A methionine sits in a loop of SdhE, an FAD assembly factor from a Gammaproteobacteria bacterium. Together with a tyrosine and the greasy side of a short helix, it forms the patch that our starting design, a nanobody, is modelled against. Every structure and every effect on binding here is a judgment from computation, and none is measured.

The target: MSSPAAEYSELKWRCRRGMLELDILLNDYLDRHYATMSHEQGALFSEVLDYPDQVLLDLLLGNMQSSDVRVNSMITEIQKINQP

The starting nanobody: QVQLVESGGGLVQAGGSLRLSCAVSGRLPRGNAMGWFRQAPGKEREFVATIMSLYGVTLYADSVKGRFTISRDTAKNMVFLQMNSLKIEDTALYYCAVINRDPTTLTSSAEDYDYWGQGTQVTVSS

A model of the two together, with the target as the first chain:
């Protein structure tokens, strides 16, 4: 198993999609939640990061939804941009 | 080589429910999308819903959101449309369709779907 620092670095790298909107939302979500993520939440986030960029963007913009209620709940949390 | 067969259509009273099924024969790549379109007499074919095989991501027409649910059984190459709270305006011939490739996103454009079924009739009465 990877160390916790390596696991964060791998996830952080995968949040960089080259689309400003995705990068902001994904990085903010990861930084807000990583320290308290359960194993199940981390695995689900990793699964969501495997989606094609346009699919993930359309989910985050509300144009699409998932048939998996757990994914929809996570998308809702990612949409909640952290307020200062 | 790919064939689609719809079933589950019929006559139902407004407010009722129906479940449509679509079975695919032939080979599809693991990455594909399957969806439903409908056509009422004298109207153009319209998009209803579609779902990706790999990620379970869905797209619905605004007119059916909250009432219809698309789902799939990837192992059996089947897609389903659960239709609740049916309205008279839902009366149409319902077609199953498939995108025979791994799509980068979902589409409501019929031109992007490669294979089509013959349709199953849904009739909603008052």
């Amino acid at each position: 198993m990877s160390s916790p620092a390596a696991e964060y670095s791998e996830l952080k790298w995968r949040c960089r999609r080259g689309m400003l909107e995705l990068d902001i939302l994904l990085n903010d979500y990861l930084d807000r939640h990583y320290a308290t993520m359960s194993h199940e939440q981390g695995a689900l986030f990793s699964e969501v990061l495997d989606y094609p960029d346009q699919v993930l963007l359309d989910l985050l913009l509300g144009n699409m939804q998932s048939s998996d209620v757990r994914v929809n709940s996570m998308i809702t949390e990612i949409q909640k941009i952290n307020q200062p | 080589q790919v064939q689609l067969v719809e079933s589950g259509g019929g006559l139902v009273q407004a407010g009722g429910s129906l479940r449509l099924s679509c079975a695919v024969s032939g080979r599809l790549p693991r990455g594909n999308a399957m969806g439903w379109f409908r056509q009422a007499p004298g109207k153009e074919r319209e998009f209803v819903a579609t779902i990706m095989s790999l990620y379970g991501v869905t797209l619905y027409a605004d007119s059916v959101k909250g009432r219809f649910t698309i789902s799939r059984d990837t192992a059996k190459n089947m897609v389903f449309l659960q239709m609740n709270s049916l309205k008279i305006e839902d009366t149409a011939l319902y077609y199953c369709a498939v995108i025979n490739r791994d799509p980068t996103t979902l589409t409501s454009s019929a031109e992007d779907y490669d294979y089509w079924g013959q349709g199953t009739q849904v009739t909603v009465s008052s």

Numbering runs sequentially along each chain, without an antibody scheme. The binder's CDR2 covers the target's Tyr51, Pro52, Val55, Leu59 and Met64, and forms backbone hydrogen bonds with its Gln65 and Ser67. CDR3 reaches the target's Gln54, Asp58 and Met64. Each variant changes the binder and is compared with the template, the best design so far.

For binding to the target, Y55V is predicted to be strongly detrimental. The binder's Tyr55, in CDR2, rests against the target's Tyr51 and Pro52, and with valine the complex cannot be modelled reliably. Valine may be too short to reach them.

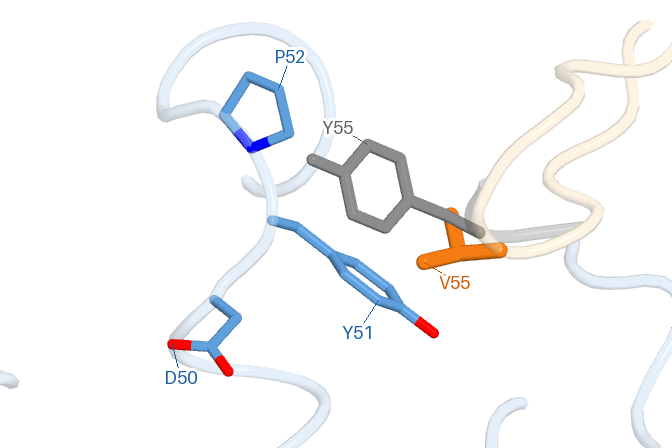
Y55V laid onto the template's pose near the target's Tyr51 and Pro52, with the old side chain gray, the new one orange and target residues blue. Here and below, any dashes link polar atoms that lie close in one sampled model; the text counts only contacts that most of the models share.

With Y55K and T105N, the computed affinity falls sharply, and no dependable pose emerges. Lysine puts a charge where the tyrosine ring lay, while asparagine replaces a CDR3 threonine that touches the target's Gln54 and hydrogen-bonds to its Asp58. Either could be responsible.

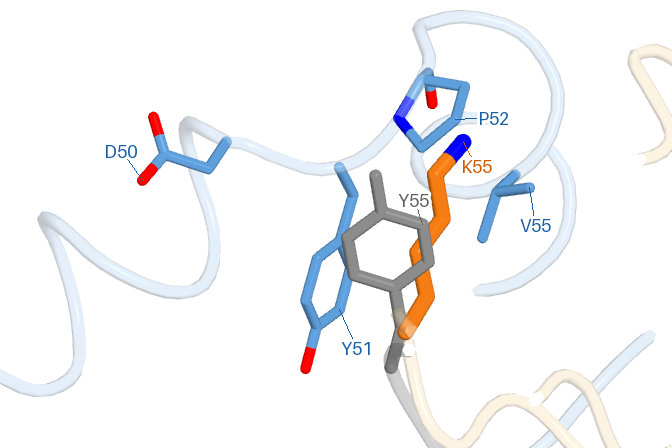
Y55K laid onto the template's pose near the target's Tyr51, Pro52 and Val55.

Our calculations indicate that L106I strongly disfavors complex formation. The binder's Leu106, in CDR3, leans on the target's Met64, and the isoleucine version has no trustworthy placement. The two side chains are equally large and similarly greasy, so the fit probably depends on where they branch.

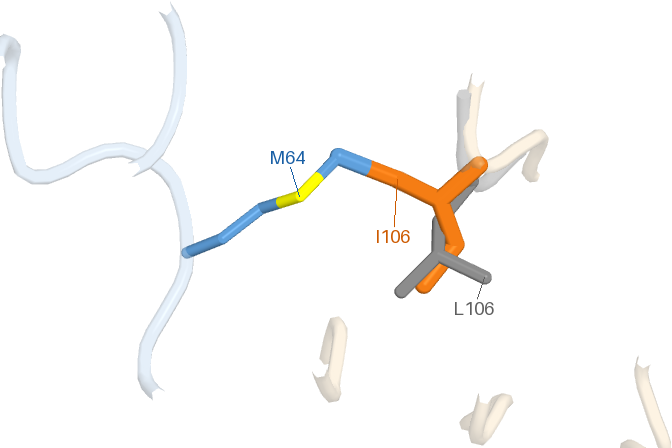
L106I beside the target's Met64.

After V57I, the binder is predicted to hold the target more tightly than the template does. Its Val57, in CDR2, nestles among the target's Tyr51, Val55, Leu59 and Met64. Isoleucine keeps all of these and also reaches Ser66, suggesting that the extra carbon fills spare room. This becomes the template.

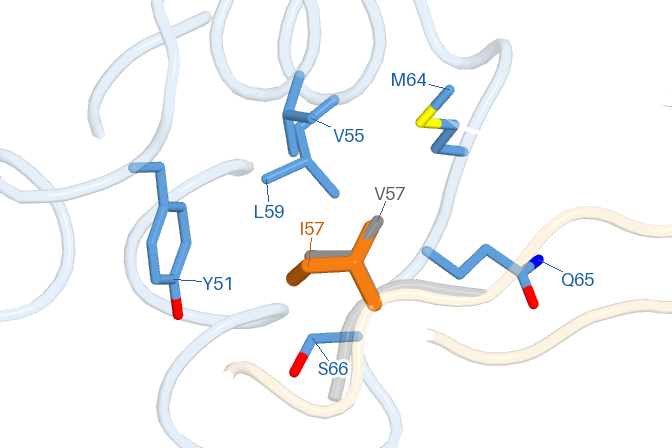
V57I among the target's Tyr51, Val55, Leu59, Met64 and Ser66.

The variant with G56D, T105R and L106F behaves in the calculations as a badly compromised binder, with no settled pose. The binder's Gly56 hydrogen-bonds through its backbone to the target's Ser67, where a side chain may be hard to accommodate. The other changes add bulk against the target's Gln54 and Met64, so the blame cannot be assigned.

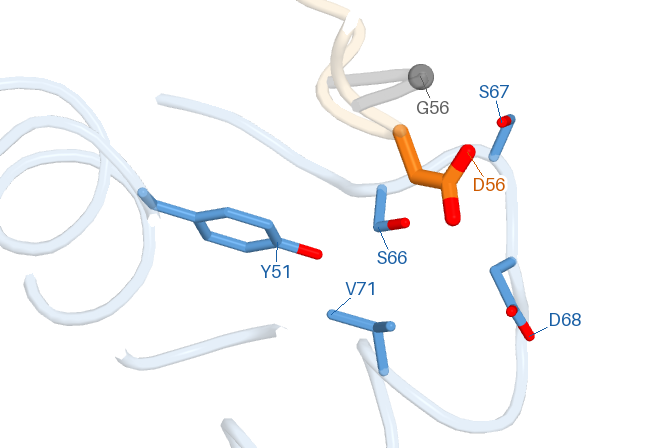
G56D laid onto the template's pose near the target's Ser66, Ser67 and Asp68.

For binding, I51V is predicted to be very harmful. The binder's Ile51 only grazes the target's Ser67, yet trimming it leaves the pose uncertain. That contact hardly explains the result; the side chain may instead support CDR2 from within.

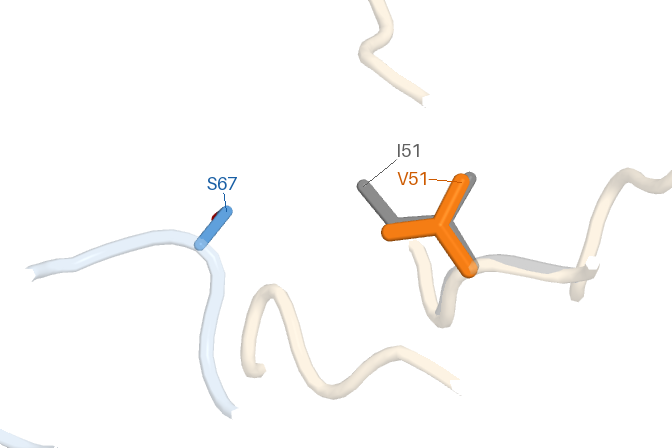
I51V near the target's Ser67.

With Y55L, T58M and T104E, the predicted affinity rises. The binder's Leu55 keeps the contact with the target's Tyr51 but lets go of Pro52. Its Met58 gives up threonine's side-chain hydrogen bond to the target's Gln65, keeps the backbone one, and lies along Gln65, Ser66 and Ser67. Glu104, in CDR3, only brushes the target, as threonine did. Methionine's broader contact is a plausible source of the gain, though it is not tested alone. All three changes enter the template.

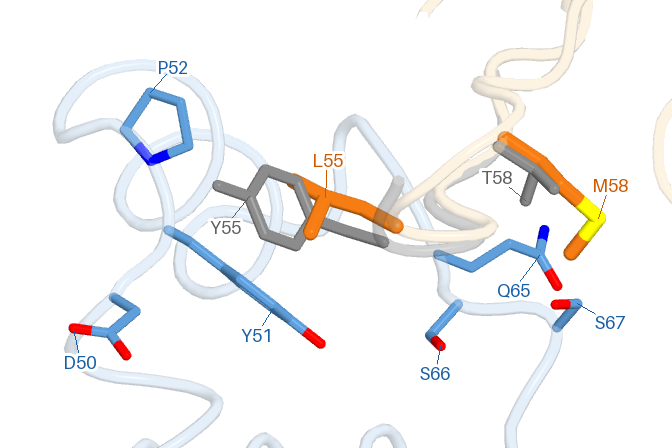
T58M and Y55L with the target's Tyr51, Pro52 and Gln65 to Ser67.

Our calculations indicate that L59H with T105M heavily disfavors the complex. The binder's His59 touches the target's Met64, as its leucine does in the template, and adds a hydrogen bond to the backbone of Asn63. Met105 still meets the target's Gln54. These contacts do not explain the loss, but they show that an added hydrogen bond is no guarantee of improvement.

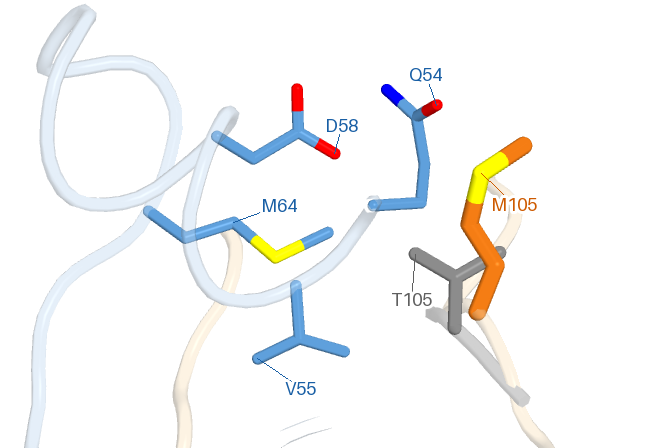
T105M near the target's Gln54, Val55, Asp58 and Met64.

After I57L, the modelled hold on the target is far looser than the template's, and the pose is unresolved. Valine and isoleucine both branch right next to the backbone, while leucine branches a carbon farther out. That shape seems ill suited to the space among the target's Tyr51, Val55, Leu59 and Met64.

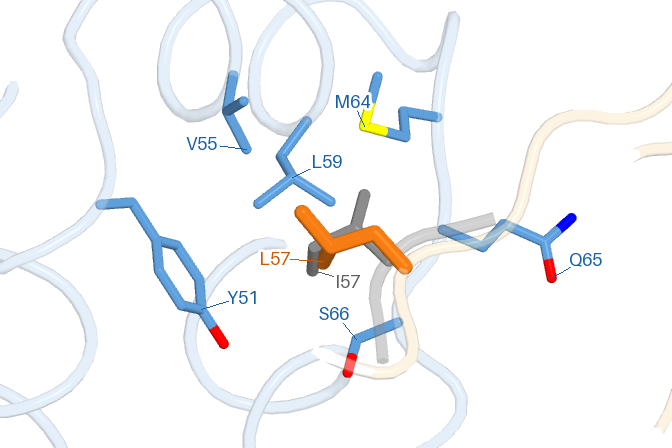
I57L among the target's Tyr51, Val55, Leu59 and Met64.

The variant with L55E, I57T and T105I is computed to be a much weaker binder, without a reliable pose. Glutamate brings a charge to the target's Tyr51, threonine brings a hydroxyl into the greasy patch, and isoleucine removes one beside Gln54. Burying polar groups without partners is costly, a likely but unisolated cause.

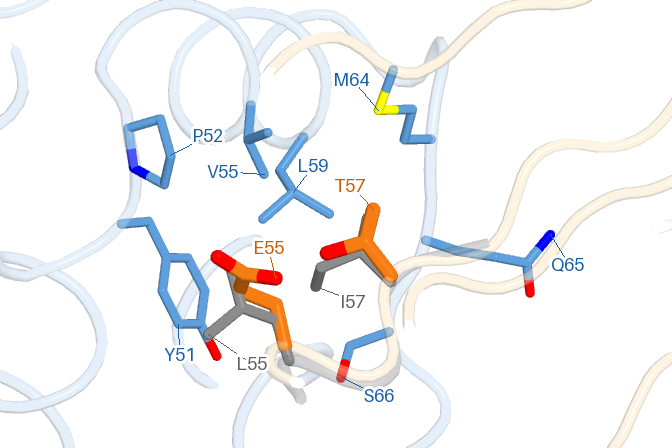
I57T and L55E laid onto the template's pose near the target's Tyr51, Pro52, Val55 and Met64.

For binding, M34R with P103V is predicted to be beneficial. Neither position, in CDR1 and CDR3 respectively, touches the target consistently before or after, so contacts offer no explanation. The effect may come through the shape of the binder's loops. Both changes join the template.

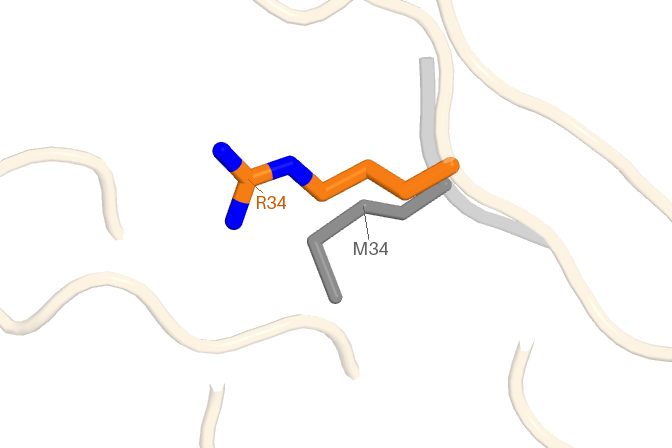
M34R, with no target residue close enough to be drawn.

With G56T and I57V, the expected affinity drops steeply. The binder's Thr56 keeps a backbone pairing with the target's Ser67 and bonds to Ser66, but Val57 loses the target's Tyr51 and Ser66, and the binder's Met58 no longer lies against Gln65. Valine reaches Tyr51 in the starting design, so the threonine may be nudging the loop out of place.

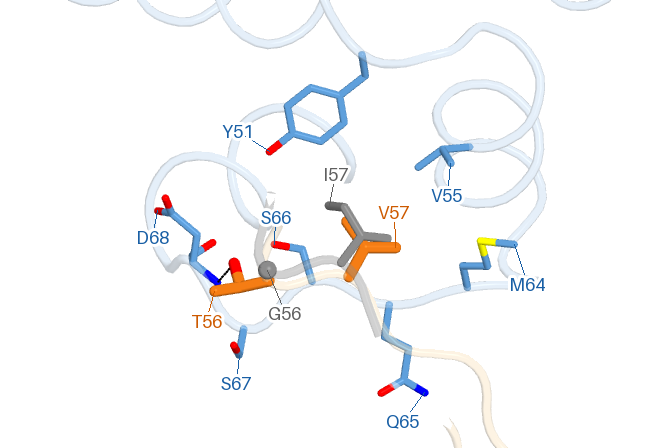
I57V and G56T near the target's Tyr51, Met64 and Gln65 to Ser67.

Our calculations indicate that G56S, M58Y and L59H together weigh heavily against complex formation, leaving no credible pose. All three alter the stretch of CDR2 that follows the target from Met64 to Ser67. Replacing the glycine and introducing His59 each feature in earlier losses, but neither is ever tested alone.

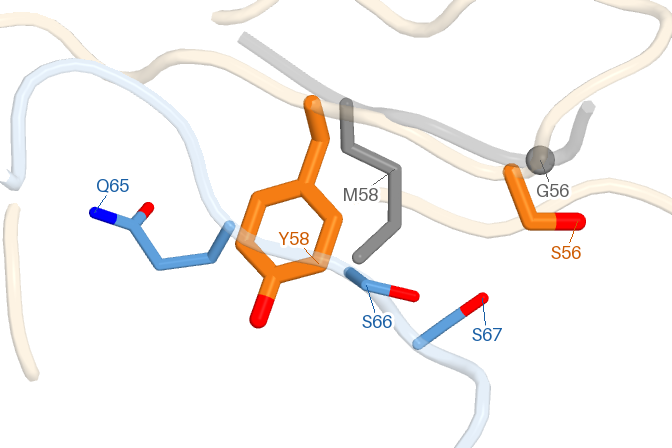
M58Y and G56S beside the target's Gln65, Ser66 and Ser67.

After I57S, the binder is predicted to grip far more loosely than the template, and its placement is unclear. Small, polar serine presumably leaves bare the hydrophobic target surface that isoleucine covers.

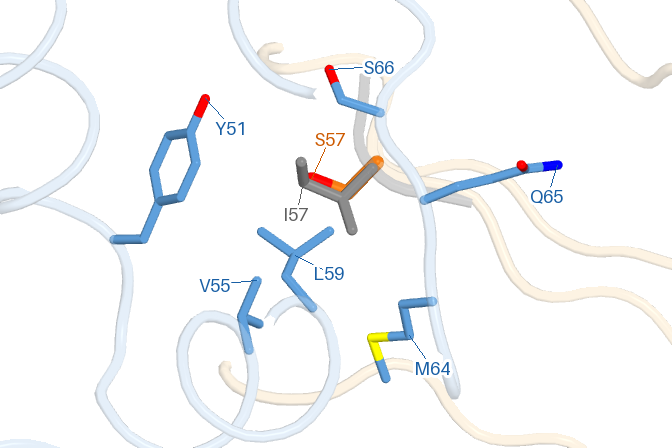
I57S laid onto the template's pose among the target's Tyr51, Val55, Leu59 and Met64.

The variant with L55K and I57V behaves, by prediction, as a weaker binder. Lysine touches the target's Tyr51 and Pro52, probably with its hydrocarbon stem, while valine keeps the greasy contacts but loses Ser66. Undoing the earlier isoleucine gain could account for the decline, and the charge may contribute.

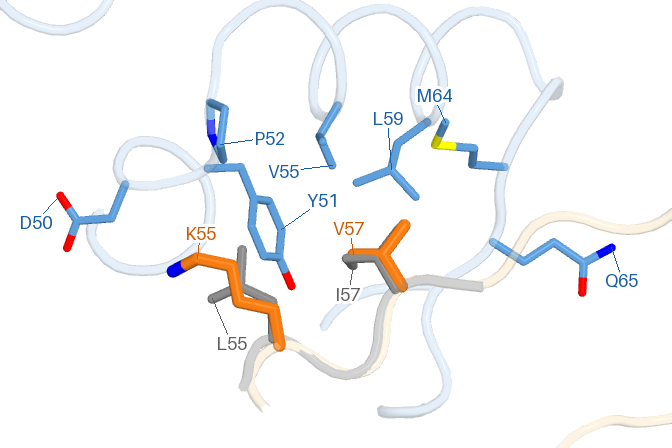
I57V and L55K with the target's Tyr51, Pro52, Val55, Leu59 and Met64.

For binding, the combination of L55Y, I57V and E104D is predicted to be about neutral. Valine again loses the target's Ser66, but tyrosine regains Pro52 and hydrogen-bonds to the backbone of Asp50, and the binder's Asp104 settles against Pro52. These gains may offset the smaller valine. The template stays.

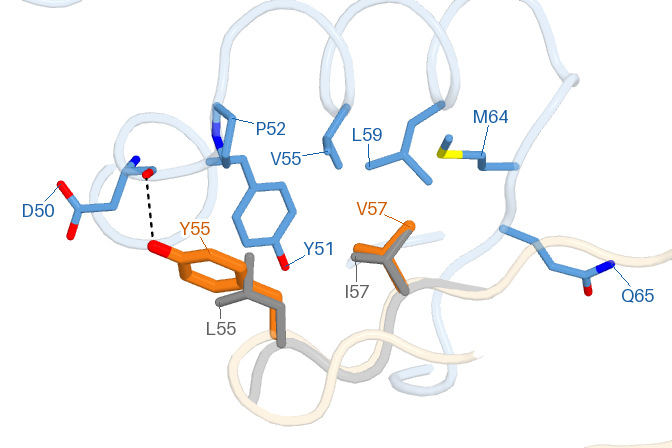
I57V and L55Y with the target's Asp50, Tyr51, Pro52, Val55 and Met64.

The best design carries M34R, Y55L, V57I, T58M, P103V and T104E. It is predicted to bind far better than the start, with a confidently modelled interface.

Its sequence: QVQLVESGGGLVQAGGSLRLSCAVSGRLPRGNARGWFRQAPGKEREFVATIMSLLGIMLYADSVKGRFTISRDTAKNMVFLQMNSLKIEDTALYYCAVINRDVETLTSSAEDYDYWGQGTQVTVSS

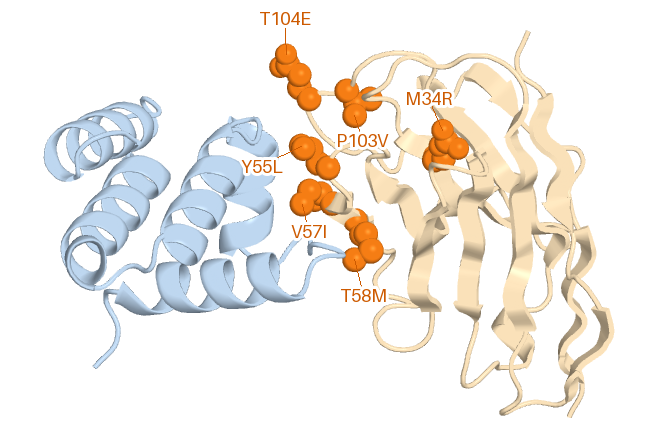
The final complex, with the target pale blue, the binder pale orange and the side chains that differ from the start as orange spheres.

The predictions favor a binder that covers this target's greasy patch with closely fitted side chains. Binder position 57 is central: isoleucine does best among the target's Tyr51, Val55, Leu59 and Met64, valine is workable, and leucine or serine fares badly. Position 55 suits leucine or tyrosine against the target's Tyr51, and Leu106 is preferred to isoleucine against Met64. Along the target's Gln65 to Ser67, the favored arrangement is backbone pairing through the binder's Gly56 and Met58. The binder's Met52, Leu59, Tyr60 and Thr105 complete the interface, and its Ile51 is worth keeping despite little contact.

The calculations argue against valine at binder position 55 and against assuming that leucine and isoleucine are interchangeable. More tentatively, since these appear only in combinations, they discourage a charge at 55, histidine at 59 and any replacement of Gly56 or Thr105.